# Side chains at the interface of a Cupin minibinder

A proline stands out in this site on Cupin, a protein from Bacteroidota. It sits in a loop leading into a strand, and that strand pairs with one from a 64-residue minibinder.

Target sequence: MSKEKEPTQEVEYQKSKVFIVVEIIEYIPNSVLIKTIIKKSTGNVSAVSFDTGETLMEKISPFDTFIQVIDGKAEVLINDVSNHLDTGQSIIIPAHSRNTIKANVRFKMISTIIKSGYEEVS

Starting binder sequence: QNYSNVKKLILPLTEDTDETEIIRYFRNIAYTPPIIQLEGDDVKMILYVSEEVYEEAKKYLESV

The predicted pose of the binder on its target:
């Protein structure tokens, strides 16, 4: 039995149905919310919301992370360098970087990771 | 990883779970904000706490 296919289909967003990404995820007070859209062994796409004042710090990943802000404004620190993103702006967080994502005001983003190989030293 | 002394707690959420109360409990003891992960119909709260408070926090979660 292929467990990765069955759990992935049940944990993924409904296919073949039109949706508006900013509407499928809500703000939860004092929380970060992560909603899986696509989850494969080779990558994932998630919607993420940050309530105002919330911060996720320093996860070193072997993969690049593509961030797209779809509501509000985000501050993304990459190796301690601050980058401010408005709605509609994007950034690639490089593999092996220290990063921090801060919600000076609440925001929503799409996070995409492709895992079809690891990045050597970047 | 930066979290060598940090422990992960996972709480499955149901319609009967008072997330607001749990979030308030962890606000001052967790390393990160509570992370609410939605995967299909599966909803869980992920909490990162220090090793020092892990057993107390775990007991709290078992009571909710």

Every structure and effect on binding described here comes from computational prediction, not from measurement.

## 1. I36W

Q: Does I36W render the binder less effective at binding the target?

A: Yes, it is predicted to be less effective. In the starting design, I36 lies in the binder's second strand, forming backbone hydrogen bonds with target V32 and I34 while resting against target I28 and L33. With tryptophan, the binder cannot be placed reliably. The large ring probably fits this surface poorly.

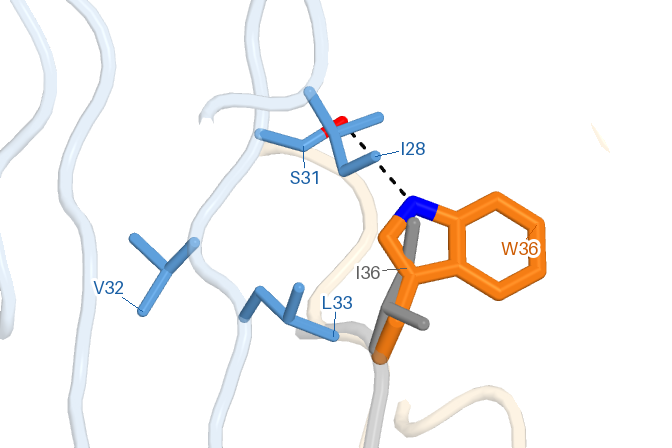
I36W near target I28, S31, V32 and L33, with the old side chain gray, the new one orange and target residues blue. These views use one predicted model apiece and draw its polar contacts as dashes; only those that persist from model to model count as bonds in the text.

## 2. E39R

Q: What's the verdict on E39R?

A: Unfavourable, with weaker predicted binding. Binder E39, further along the strand, touches target V11, hydrogen-bonds to target T36 and forms a salt bridge with target K39. The variant's position on the target is uncertain, but arginine would likely turn attraction to that lysine into repulsion.

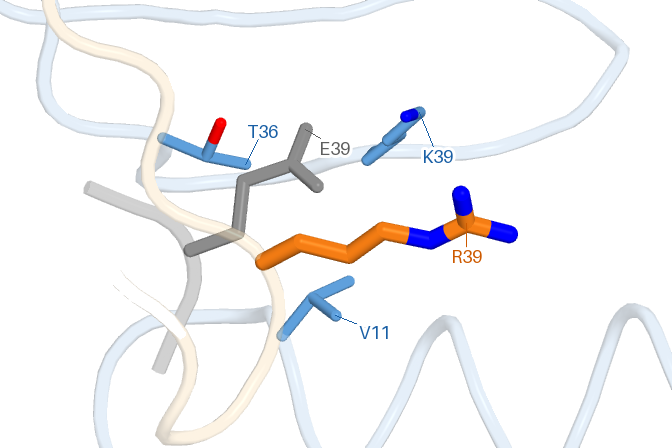
E39R laid onto the earlier design's pose, with target V11, T36 and K39.

## 3. P33E

Q: Assuming the P33E variant were built, would it beat the running best at binding the target?

A: Probably not; it is predicted to fall far short. Binder loop residue P33 nestles against target V32, E54, T55 and L56. Glutamate yields no dependable complex, perhaps because it brings a longer, negatively charged side chain close to target E54.

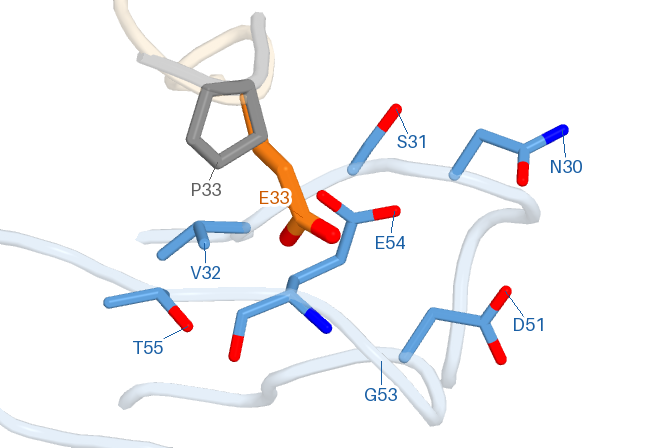
P33E superimposed on the earlier pose, near target V32, D51, E54 and T55.

## 4. I35G

Q: Does I35G make the binder less effective?

A: Yes, far less effective in the prediction. I35, in the binder's second strand, lies against target I34 and L56. With glycine, no clear binding arrangement emerges. Removing the side chain presumably uncovers this hydrophobic patch and may also loosen the strand.

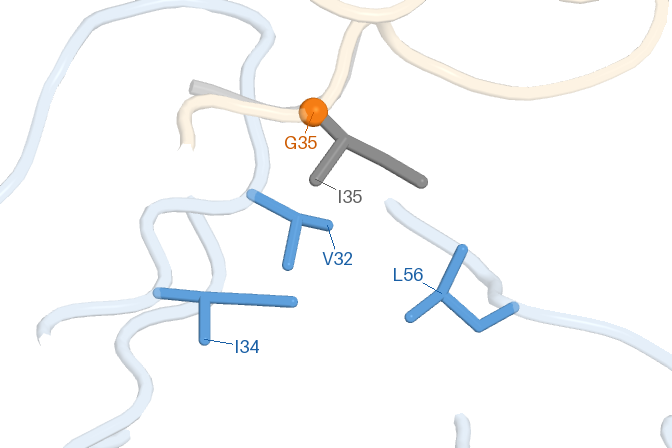
I35G laid onto the earlier pose, with target V32, I34 and L56.

## 5. T32Q

Q: What's the verdict on T32Q?

A: Favourable: predicted binding improves. Binder loop residue T32 contacts only target L56. Glutamine keeps that contact, leans on target M57 and hydrogen-bonds to its backbone. The longer side chain seems to carry a polar group to a partner that threonine cannot reach. T32Q is carried forward in the running best.

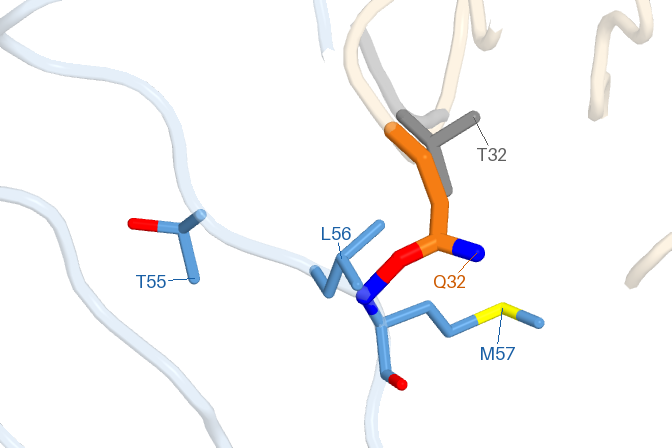
T32Q beside target T55, L56 and M57.

## 6. I23H

Q: If the I23H variant were built, would it outperform the running best?

A: Probably not; its computed binding is far weaker. I23, in the binder's first helix, only grazes target P29, N30 and S31, yet histidine leaves the binder without a reliable placement. Such light contacts do not explain so large a loss.

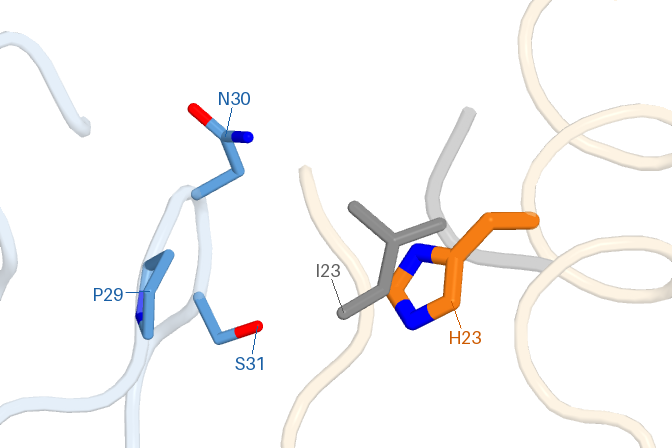
I23H beside target P29, N30 and S31.

## 7. I36Y

Q: Does I36Y leave the binder less able to bind the target?

A: Yes, predicted binding is much weaker. Tyrosine keeps the backbone hydrogen bonds and the contact with target L33, but loses target I28. Binder Q32 also parts from target L56, and binder P33 from target V32 and T55. New contacts from binder Y3, I35 and Q37 to target I60, V32 and I34, respectively, do not compensate. Accommodating the ring appears to shift the wider interface.

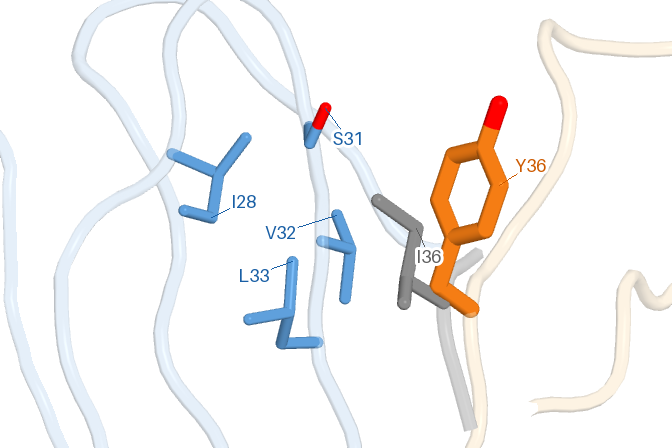
I36Y with target I28, S31, V32 and L33.

## 8. T20Q

Q: What's the verdict on T20Q?

A: Strongly favourable: modelled binding improves greatly. T20, in the binder's first helix, has no consistent contact with the target. Glutamine hydrogen-bonds to the backbone of target P29 and to target N30. Its long, neutral side chain probably fastens the helix to this loop, adding an anchor away from the paired strands. T20Q joins T32Q in the running best.

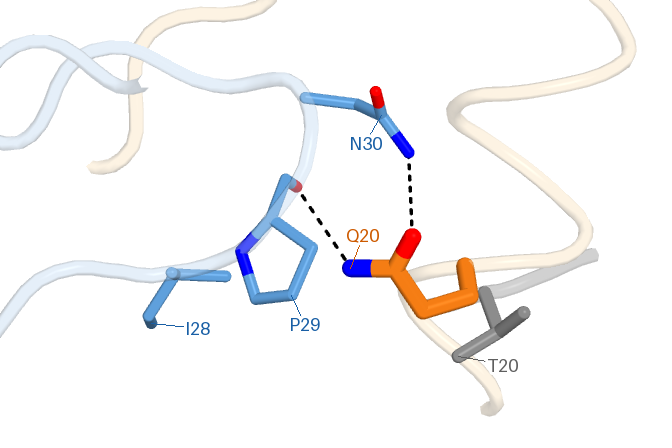
T20Q beside target I28, P29 and N30.

## 9. Q37I

Q: Assuming the Q37I variant were built, would it beat the running best?

A: Probably not; it is expected to fall short. At this position in the binder's second strand, glutamine and isoleucine both merely brush target I34, so the contacts leave the decline unexplained.

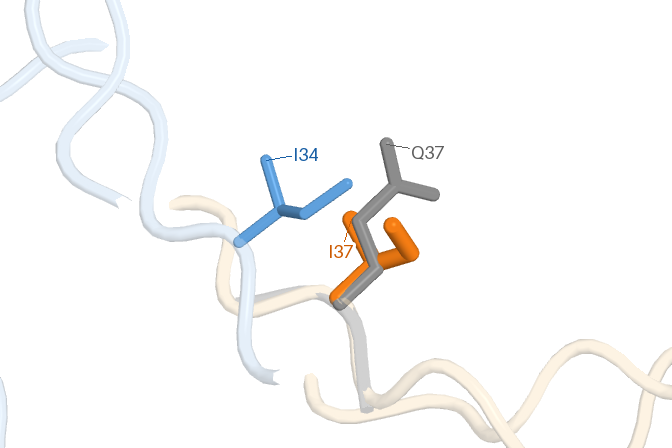
Q37I next to target I34.

## 10. Q20E

Q: Does Q20E render the binder less effective?

A: Yes, it is predicted to be far less effective. Binder Q20's hydrogen bonds to target P29 and N30 disappear, and glutamate makes no lasting contact in their place. The two side chains are similar in size, but charged glutamate cannot donate a hydrogen bond to the proline's backbone carbonyl. That suggests the position needs a donor as well as reach.

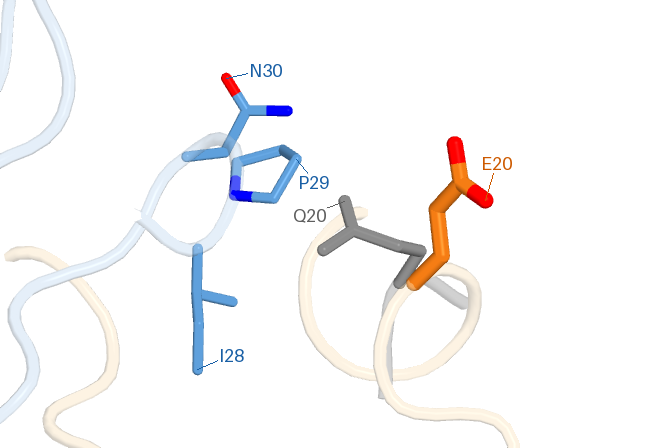
Q20E with target I28, P29 and N30.

## 11. E39F

Q: What's the verdict on E39F?

A: Unfavourable, with much weaker computed binding. Phenylalanine rests against target T36 and K39 but cannot reproduce glutamate's hydrogen bond or salt bridge. Contact with target V11 goes too, as does binder G40's backbone hydrogen bond to it. Taken with E39R, this points to a preference for an acidic group at this end of the binder's strand.

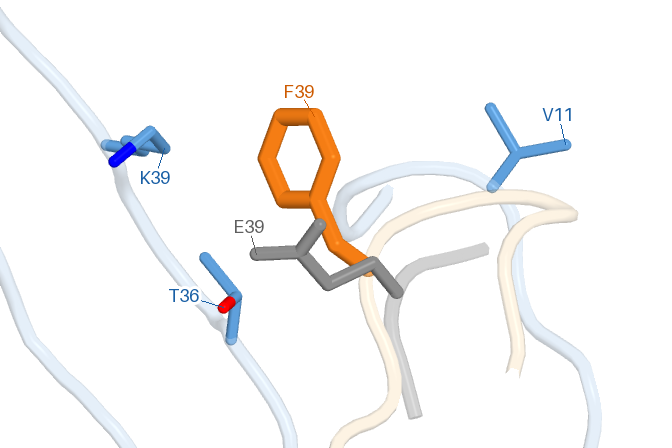
E39F among target V11, T36 and K39.

## 12. I36K

Q: Would the I36K variant, once built, bind better than the running best?

A: Probably not; the prediction puts it behind. Lysine preserves the backbone pairing and the contacts with target I28 and L33, plausibly because its hydrocarbon stem partly mimics isoleucine. The cost may lie elsewhere: although binder R27 gains contact with target N30, binder Q20 loses its hydrogen bond to that residue, and binder Q32 no longer leans on target M57.

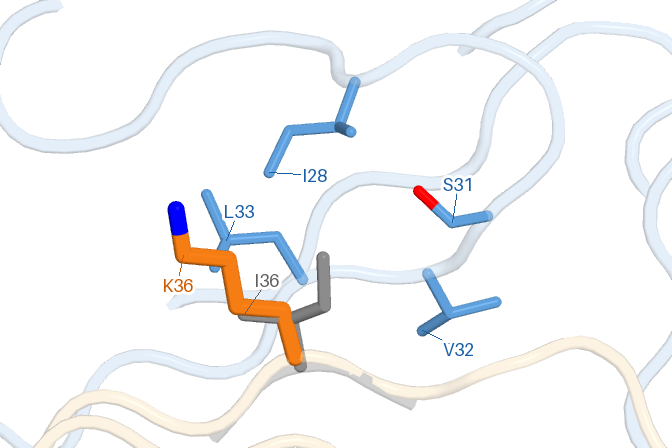
I36K near target I28, S31, V32 and L33.

## 13. P33A

Q: Does P33A make the binder less effective at binding the target?

A: No, it is predicted to be more effective. Alanine gives up proline's contacts with target V32 and L56, stays against target E54 and forms a backbone hydrogen bond with target T55. Binder Y31 also settles onto target M57. Unlike proline, alanine has a backbone NH to donate, and it probably benefits from offering this without glutamate's bulk or charge. The running best becomes T20Q + T32Q + P33A.

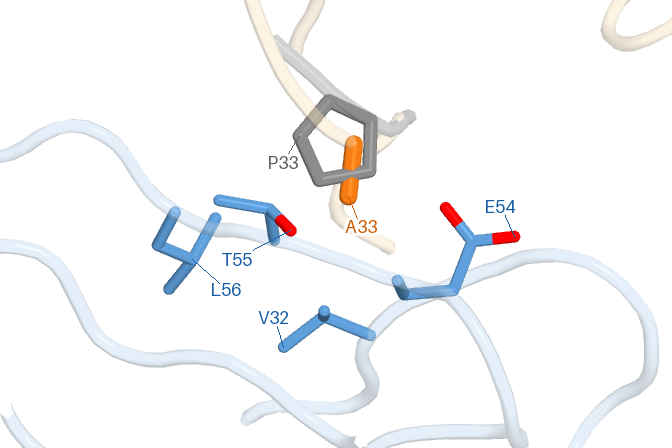
P33A beside target V32, E54, T55 and L56.

## 14. I36G

Q: What's the verdict on I36G?

A: Unfavourable, with far weaker modelled binding. Glycine retains the backbone hydrogen bonds to target V32 and I34 but has no side chain to cover target I28 and L33. Binder Q20 loses its hydrogen bond to target N30, binder I23 its contact with the same residue, and binder R27 its salt bridge with target E54. Isoleucine thus appears to help seat the helix as well as the strand.

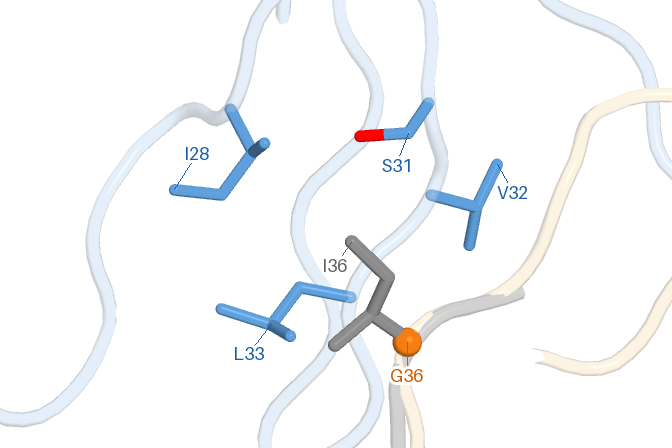
I36G with target I28, S31, V32 and L33.

## 15. Q32V

Q: Assuming the Q32V variant were built, would it beat the running best?

A: Probably not; it is expected to trail by a wide margin. Valine touches target L56 and M57 but cannot make glutamine's hydrogen bond to the methionine's backbone. Binder I23 also loses contact with target N30. Since short, branched threonine and valine both rank below glutamine, a longer polar side chain seems to be what matters.

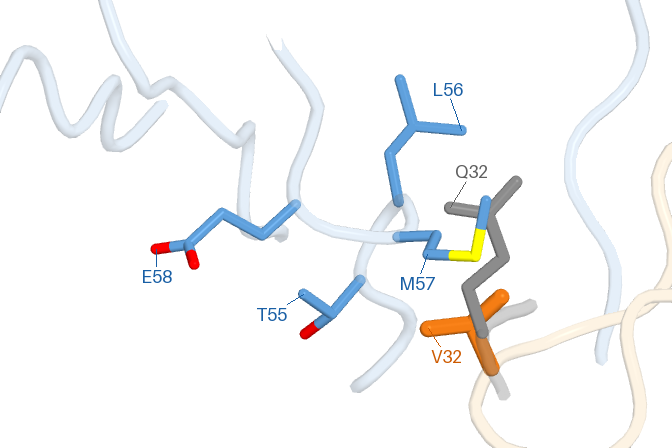
Q32V beside target T55, L56, M57 and E58.

## 16. L38Q

Q: Does L38Q render the binder less effective?

A: No; it is predicted to be about equally effective. L38, in the binder's second strand, lies against target L33 and K35 and makes backbone hydrogen bonds with target I34 and T36. Glutamine loses only the contact with target L33, which suggests that backbone pairing matters more here than hydrophobicity. The running best keeps leucine.

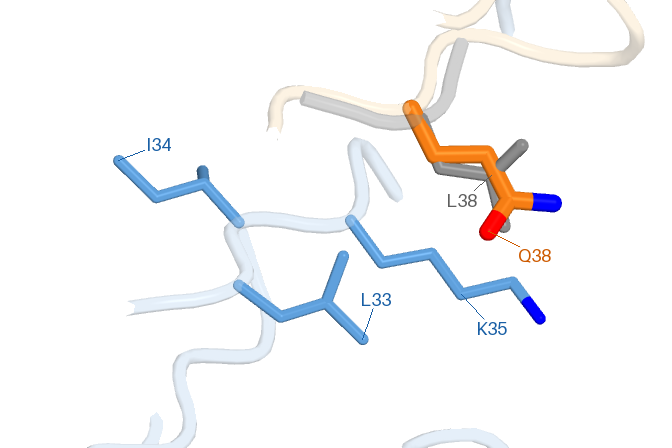
L38Q near target L33, I34 and K35.

## 17. Y3E

Q: What's the verdict on Y3E?

A: Neutral. Predicted binding is essentially unchanged. Binder loop residue Y3 rests on target K59, whereas glutamate finds no regular partner despite the lysine's opposite charge. The tyrosine's contact apparently adds little, and the mutation is not carried forward.

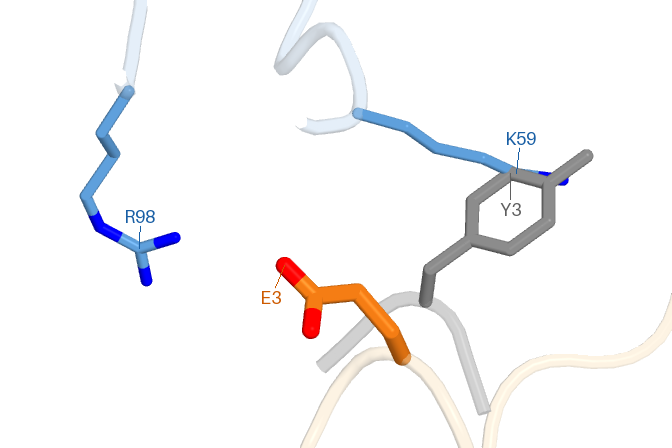
Y3E with target K59 and R98.

## 18. I35K

Q: If the I35K variant were built, would it bind better than the running best?

A: Probably not; it is predicted to fall far short. Binder I35 covers target I34 and L56, and with lysine there is no trustworthy model of the complex. A charge is likely costly between these hydrophobic residues. Together with I35G, this argues for nonpolar bulk at the position.

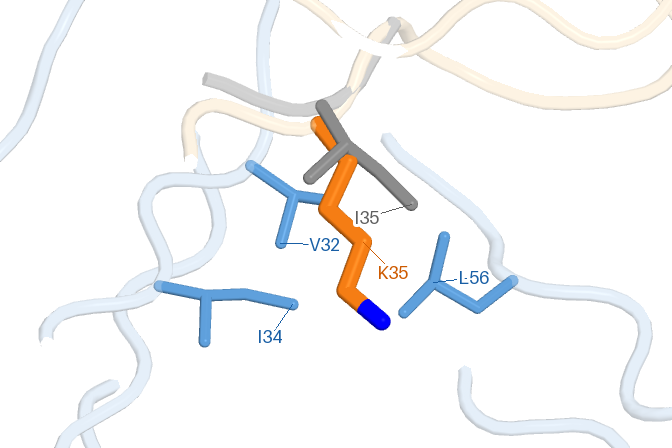
I35K laid onto the earlier pose, with target V32, I34 and L56.

## What this target wants from a binder

The best design overall is T20Q + T32Q + P33A. It is predicted to bind far better than the start, and its interface is modelled with confidence.

Final binder sequence: QNYSNVKKLILPLTEDTDEQEIIRYFRNIAYQAPIIQLEGDDVKMILYVSEEVYEEAKKYLESV

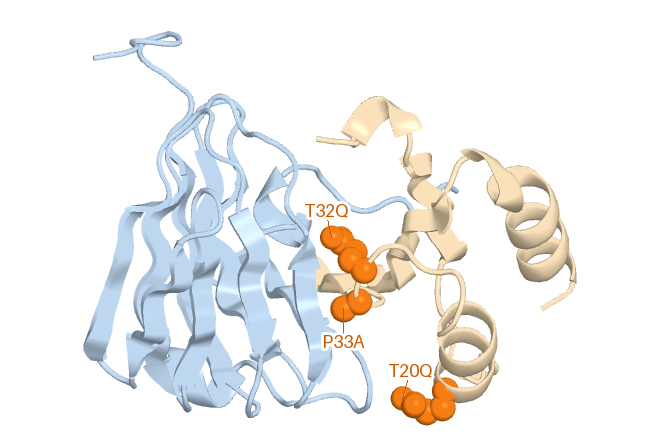
The whole final complex, with the target pale blue, the binder pale orange and the side chains changed by T20Q + T32Q + P33A as orange spheres.

The predictions favour a binder strand paired with the target's backbone at V32, I34 and T36. On that strand they prefer branched hydrophobic side chains at binder I35 and I36, and an acid at binder E39 facing target T36 and K39.

Around this core, they favour hydrogen bonds to the target's backbone: neutral glutamines at binder positions 20 and 32 reach target P29 and M57, and a small alanine at binder position 33 pairs with target T55. Binder I23 and Q37 are each preferred to the one alternative tried, for unclear reasons, while L38Q and Y3E are tolerated.

In the binder, the predictions weigh against glycine or lysine at 35 and 36, large aromatic rings at 36, arginine or phenylalanine at 39, glutamate at 20 or 33, and short, branched side chains at 20 and 32.